Mutating an antibody Fv against a bacterial phosphoribosyltransferase domain

The target is a bacterial phosphoribosyltransferase domain-containing protein, or possibly one domain of it: MAKTFDEVMERFRSIAFEDEFDMIVAIANGGIVPAGIINQRLQKEIHLLKINLRDEYQHPKYDQPKLLAPIDFDFRDKRILLVDDRIKTGSTIKLAKELMQEARMIKTFAVNGNADYALFDEACFKFPWIV

The starting Fv, with its heavy chain (HC) and light chain (LC) each numbered sequentially, is: VH: EVQLVQSGAEVKKPGASVKVSCKASGYDFTDYYIYWVRQAPGQGLEWIGEIRPEDGYTNFNEKFKSRATLTVDTSTSTAYLELSSLRSEDTAVYYCARLIVKFYWGQGTLVTVSS VL: DIQMTQSPSSLSASVGDRVTITCKASQNVEANLAWFQQKPGKAPKGLIYSVTLLASGVPSRFSGSGSGTDFTLTISSLQPEDFATYYCQQSYGLSITFGQGTKVEIK

All structures and binding outcomes here are predictions, with no laboratory measurement behind them.

The first step makes two mutations in HC CDR-H1, Y to T at position 32 and Y to D at position 33. HC Y32 donates a hydrogen bond to E98 on a target helix, while HC Y33 only grazes the target's P60, K61 and Q64. By the model, the mutant is more likely to bind than the starting design, and it becomes the running best. Neither new residue keeps a steady contact, and in CDR-H2, HC R52 loses its hydrogen bond to the target's P60 backbone and HC Y57 leaves the target's H59. These losses do not explain the gain, and this step cannot apportion it between the mutations.

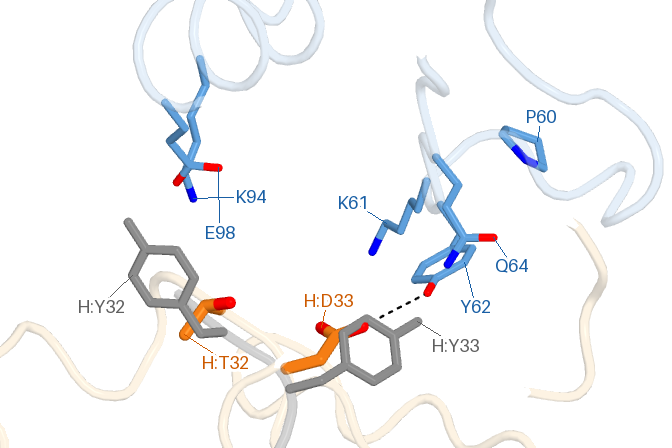
HC Y to T at position 32 and Y to D at position 33, with old side chains in gray, new ones in orange and target residues, including P60, K61, Q64 and E98, in blue. These views use one predicted model apiece and draw its polar contacts as dashes; a bond that most other predictions lack is treated as absent in the text.

Next comes E to Y at LC position 30, in CDR-L1, where the glutamate lies against L68 in a target loop. The model finds this design more likely to bind, so the tyrosine is carried forward. It rests on the same leucine, and new contacts appear elsewhere: LC A31 forms a backbone-to-backbone hydrogen bond with the target's L67, LC Y92 reaches the target's K66, and HC K102 meets the target's Q101. An aromatic ring is a better partner for leucine than a carboxylate, and it probably helps seat CDR-L1 along the adjoining target strand.

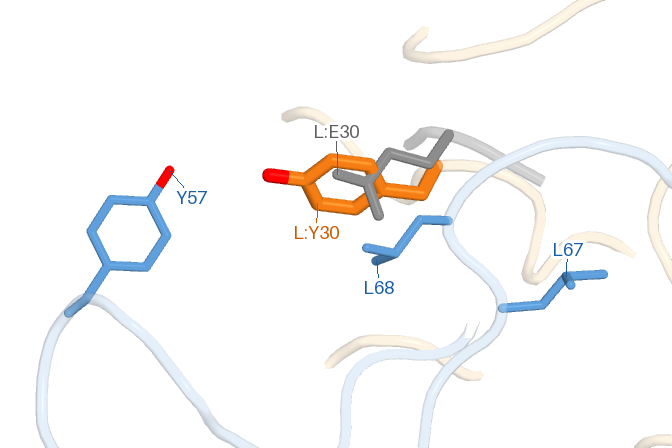
LC E to Y at position 30, with the target's Y57, L67 and L68.

Step three changes S to G at LC position 50, in CDR-L2. The serine makes only glancing contact with the target's L67, P70 and L99. Binding is again more likely, by the model, and the glycine joins the running best. It merely brushes L67 and P70, but LC N32 now settles against the target's L67. Removing a polar side chain from this nonpolar neighborhood may let the surfaces come closer.

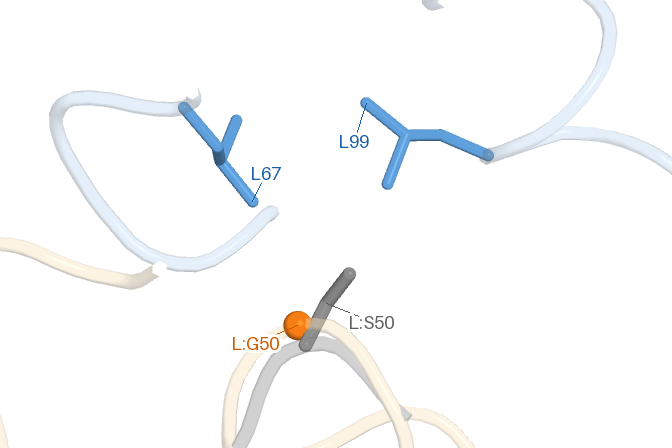
LC S to G at position 50, near the target's L67 and L99.

The fourth step pairs K to N at HC position 102, in CDR-H3, with Y to E at LC position 92, in CDR-L3. The lysine lies against the target's E98. The tyrosine contacts the target's R54 and K66 and hydrogen-bonds to R54 through both backbone and side chain. The model rates the pair less likely to bind, and the running best stands. HC N102 hydrogen-bonds to the target's Q101 and LC E92 forms a salt bridge with R54, which LC Y30 also reaches. However, HC V101 loses its backbone hydrogen bond to Q101, and LC N32 slips off the target's L67. An exposed salt bridge competes with water and may not repay the loss of a broad aromatic contact, though either mutation could be responsible.

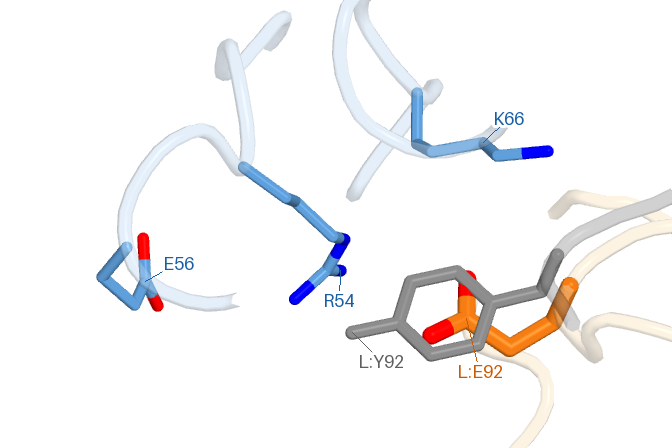
LC Y to E at position 92, with the target's R54, E56 and K66.

The fifth step tries N to F at LC position 32. This CDR-L1 asparagine sits against the target's strand residues K66 and L67 and hydrogen-bonds to the L67 backbone. The mutant is far less likely to bind, by the model, and is set aside. No reliable bound arrangement emerges, so there are no new contacts to inspect. Phenylalanine cannot replace the amide's hydrogen bond, and its ring is probably too large for the space.

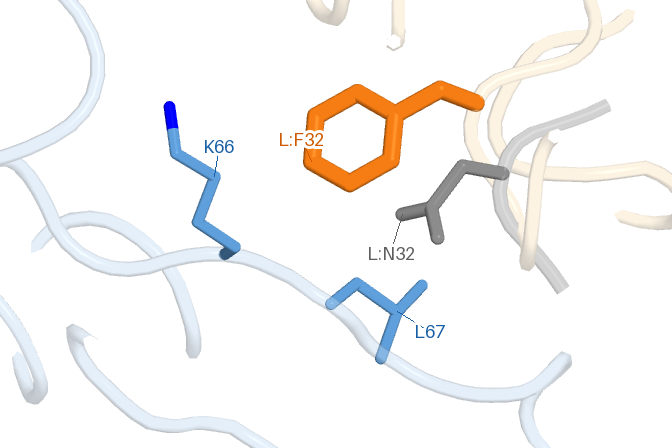
LC N to F at position 32, beside the target's K66 and L67.

In step six, L becomes Y at LC position 53, in CDR-L2, where the leucine nestles against the target's loop residues I71 and F75. The model judges binding far less likely, and the leucine stays. The tyrosine keeps F75 and gains a hydrogen-bonded contact with the target's R76, but gives up I71. LC Y49 also loses its hydrogen bond to the target's Q101, while HC Y57 regains the target's H59. The hydrophobic patch seems to suit a compact aliphatic side chain better than a long ring with a polar tip.

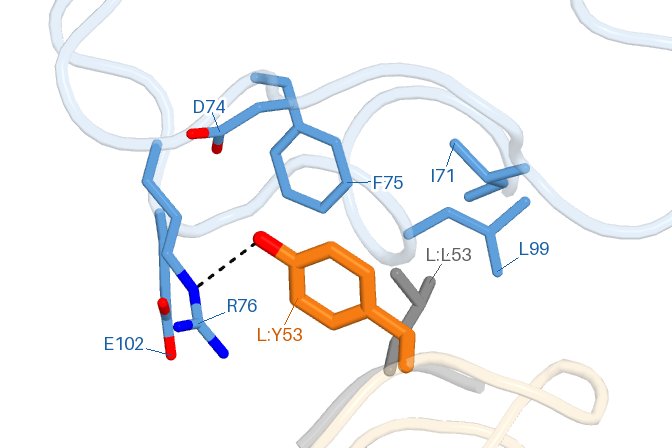
LC L to Y at position 53, with the target's I71, F75 and R76.

The seventh step changes D to H at HC position 31, in CDR-H1. The aspartate's backbone hydrogen-bonds to K94 on the target helix. By the model, the design is about as likely to bind as before, and the running best is retained. Histidine makes the same bond, and HC Y57 picks up the target's H59. A contact made through the backbone plausibly leaves the side chain some freedom.

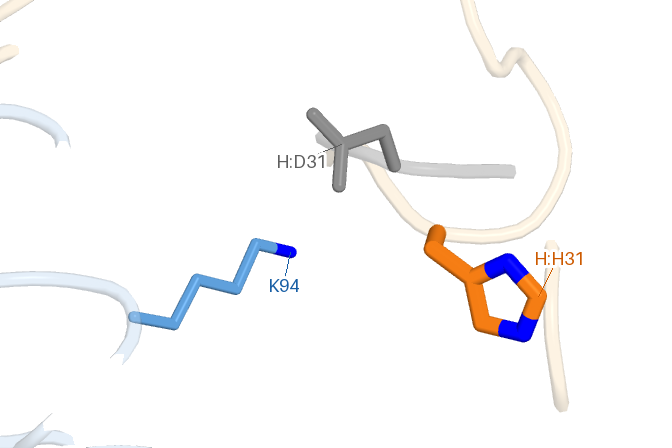
HC D to H at position 31, next to the target's K94.

Step eight combines two LC mutations, A to Y at position 31 and Y to G at position 92. The alanine fits against the target's L67, A69 and P70 and shares a backbone hydrogen bond with L67, while the tyrosine holds the target's R54 and K66. Together the mutations make binding far less likely in the model, and neither is kept. LC Y31 preserves the alanine's contacts and adds the target's L68, but LC V51 loses the target's P70. LC G92 lets go of R54 and scarcely reaches K66, although LC G93 gains a backbone hydrogen bond to that lysine. Crowding at one site and a gap at the other could both contribute.

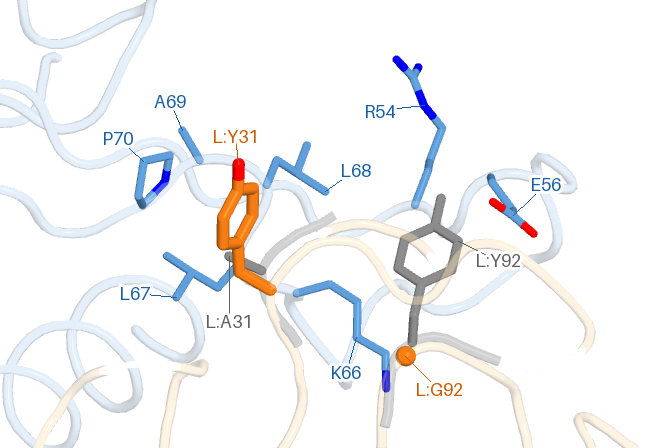
LC A to Y at position 31 and Y to G at position 92, with the target's R54 and K66 through P70.

The ninth step brings R to I at HC position 52 and Y to I at LC position 30. The arginine by now only skims the target's K61 and Y62, and the tyrosine rests on the target's L68. This design is far less likely to bind, according to the model, and is dropped. HC I52 grazes the target's Q64, and LC I30 still meets L68. However, LC A31 loses its backbone bond to the target's L67, and LC N32 and LC V51 part from the target's K66 and P70, respectively. Hydrophobicity alone may be insufficient at LC position 30, with the ring's shape helping to position the loop, but the HC mutation may also be to blame.

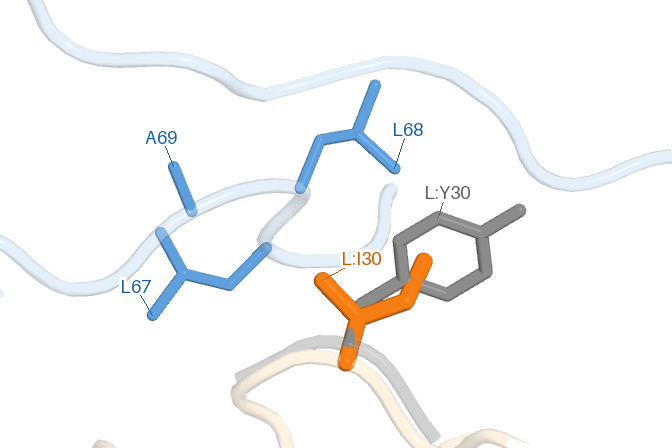
LC Y to I at position 30, with the target's L67, L68 and A69.

Step ten returns to LC position 31, changing A to V where the alanine meets the target's L67, A69 and P70 and bonds to the L67 backbone. The model makes this mutant far less likely to bind, so the alanine remains. Valine touches the same residues, but the backbone hydrogen bond disappears. LC N32 loses its packing against L67, LC V51 leaves P70, and even the distant bond from HC D31 to the target's K94 breaks. Two extra methyl groups appear enough to wedge the chains apart, consistent with the poor showing of the design carrying tyrosine here.

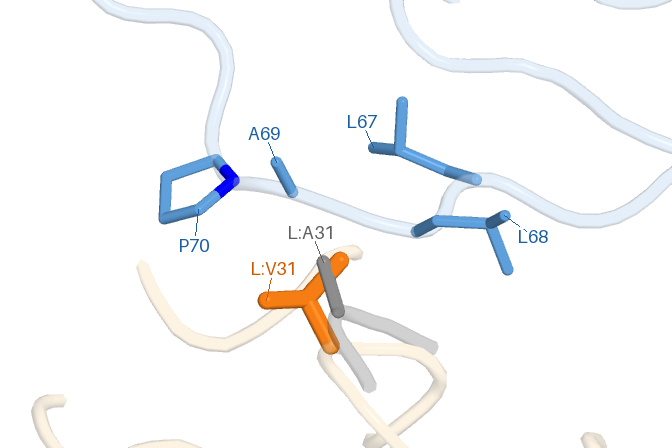
LC A to V at position 31, against the target's L67, A69 and P70.

The eleventh step makes Y to I at HC position 57 and L to I at LC position 94. The CDR-H2 tyrosine leans on the target's loop residues Y57 and Y62, and the CDR-L3 leucine on the target's E56. The modelled likelihood of binding is essentially unchanged, and the running best stays. HC I57 keeps only Y62, while LC I94 leaves E56 and brushes the target's Q58. The lost contacts probably contribute little.

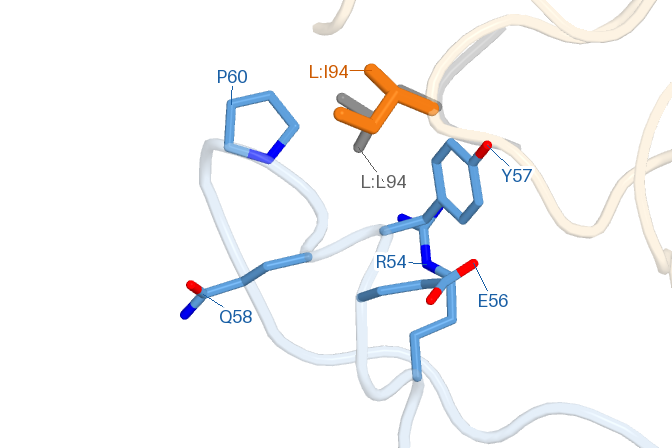
LC L to I at position 94, near the target's E56, Y57 and Q58.

In step twelve, T becomes L at HC position 30, a CDR-H1 residue in faint contact with the target's K94. The model sees binding as about equally likely, and the mutation is not adopted. The leucine finds no steady partner, so its added nonpolar surface presumably goes unused.

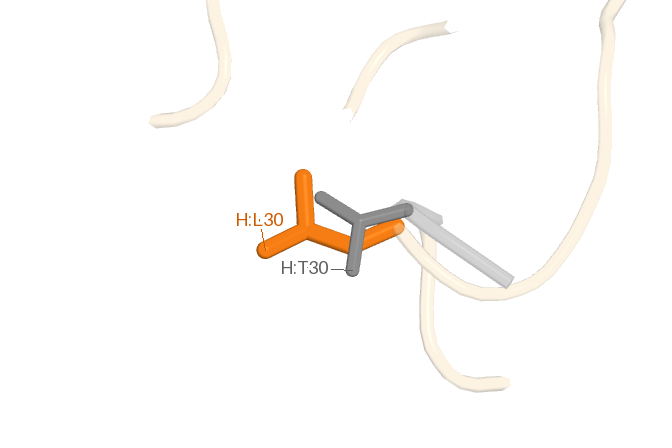
HC T to L at position 30, with no target residue close enough to be drawn.

Step thirteen changes N to I at HC position 59, in CDR-H2, where the asparagine has no lasting target contact. Binding is neither more nor less likely to any clear degree, by the model, and the running best holds. Isoleucine just reaches the target's Q64, apparently too lightly to matter.

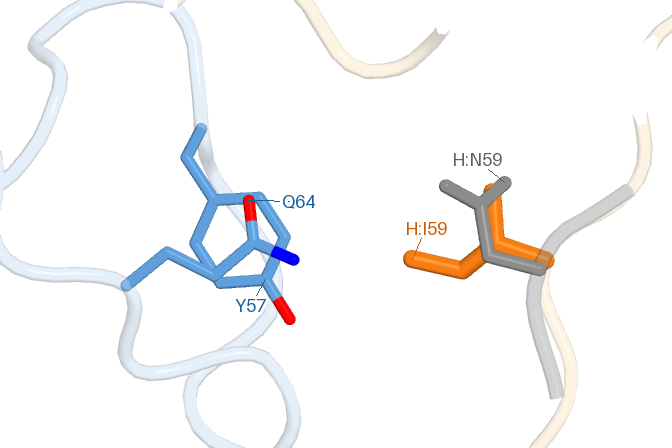
HC N to I at position 59, with the target's Y57 and Q64.

The fourteenth step tries Y to L at HC position 57, replacing the ring that lies against the target's Y57 and Y62. By the model, the mutant is about as likely to bind as the running best, which remains in place. Leucine keeps Y62 and trades the target's Y57 for K61. Together with the isoleucine result, this suggests that the loop accepts various hydrophobic partners.

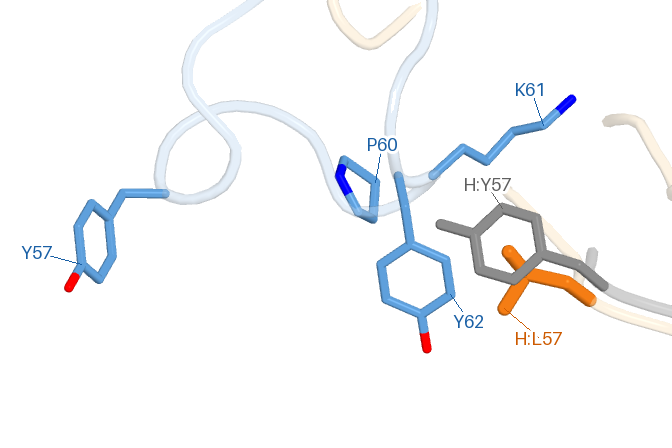
HC Y to L at position 57, with the target's Y57, K61 and Y62.

Step fifteen makes two LC mutations, G to W at position 50 and L to W at position 94. The glycine lightly touches the target's L67 and P70, and the leucine lies against the target's E56. Binding becomes far less likely, by the model, and both are discarded. LC W50 contacts the target's L67, L95 and L99, LC W94 moves to the target's H59, and LC L53 gains L99. Meanwhile, HC V101 and LC Y49 both lose their hydrogen bonds to the target's Q101. A large ring at LC position 50 may prop the interface open, which would fit the earlier gain from glycine, but the two tryptophans are not tested separately.

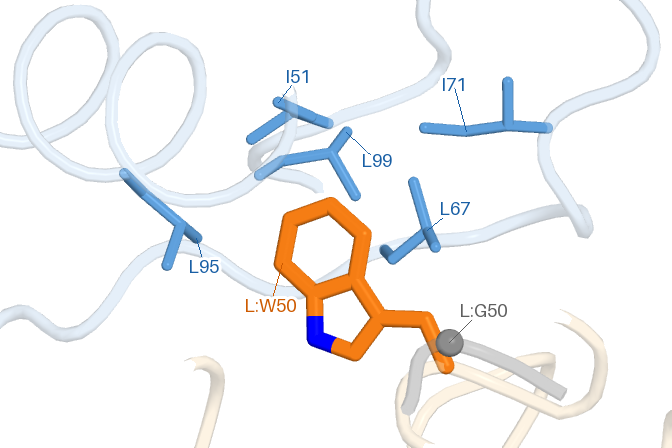
LC G to W at position 50, among the target's L67, L95 and L99.

The sixteenth step reverses an earlier mutation, with T to Y at HC position 32. The threonine only grazes the target's K94 and E98. The model finds the design about as likely to bind as before, and threonine is kept. The tyrosine lies against both residues and restores the hydrogen bond to E98, while HC V101 loses its backbone bond to the target's Q101. These effects may cancel. The result hints that the first step's gain came from HC position 33, although the surrounding design has since changed.

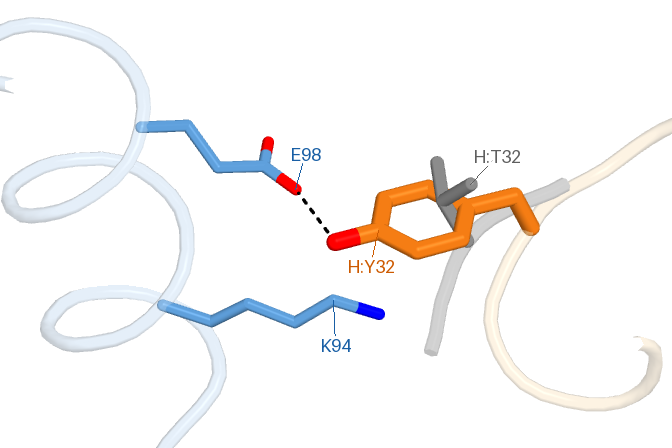
HC T to Y at position 32, with the target's K94 and E98.

The best design overall is the one reached in step three, carrying HC T32, HC D33, LC Y30 and LC G50. By the model, it is far more likely to bind than the starting design, and its interface is predicted with confidence.

Its sequence is: VH: EVQLVQSGAEVKKPGASVKVSCKASGYDFTDTDIYWVRQAPGQGLEWIGEIRPEDGYTNFNEKFKSRATLTVDTSTSTAYLELSSLRSEDTAVYYCARLIVKFYWGQGTLVTVSS VL: DIQMTQSPSSLSASVGDRVTITCKASQNVYANLAWFQQKPGKAPKGLIYGVTLLASGVPSRFSGSGSGTDFTLTISSLQPEDFATYYCQQSYGLSITFGQGTKVEIK

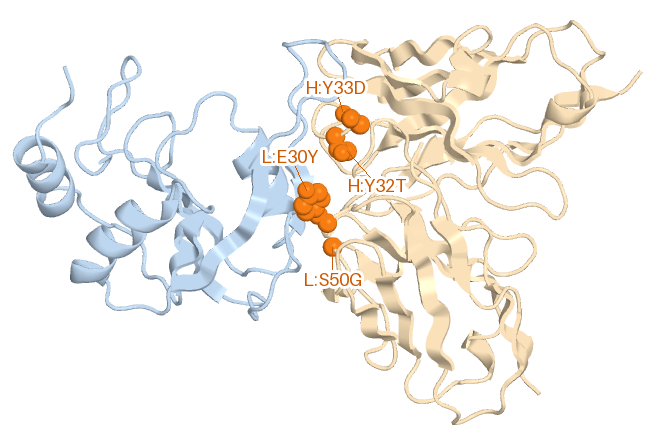
The whole final complex, with the target in pale blue, the binder in pale orange and the side chains that differ from the start as orange spheres.

Against this target, the predictions favor a close LC fit along the stretch from K66 to P70. That means tyrosine at LC position 30 against the target's L68, a residue as small as alanine at 31 so the backbones can pair, and asparagine at 32 to bond with the target's L67 backbone. They also favor glycine at LC position 50 and leucine at 53 for the target's I71 and F75. LC Y92, against the target's R54 and K66, looks worth keeping, though it is only ever replaced alongside another mutation. Around the target's E98, L99 and Q101, the favored design holds on through LC Y49, HC V101 and HC K102.

The HC appears more forgiving. Positions 30, 31, 32, 57 and 59 accept the substitutions tried with little predicted effect, and aspartate at 33 is tentatively preferred to tyrosine. The predictions argue against added bulk at LC positions 31, 32 and 53, and probably 50, where a larger side chain can gain contacts of its own while disturbing the hydrogen bonds and close packing around it.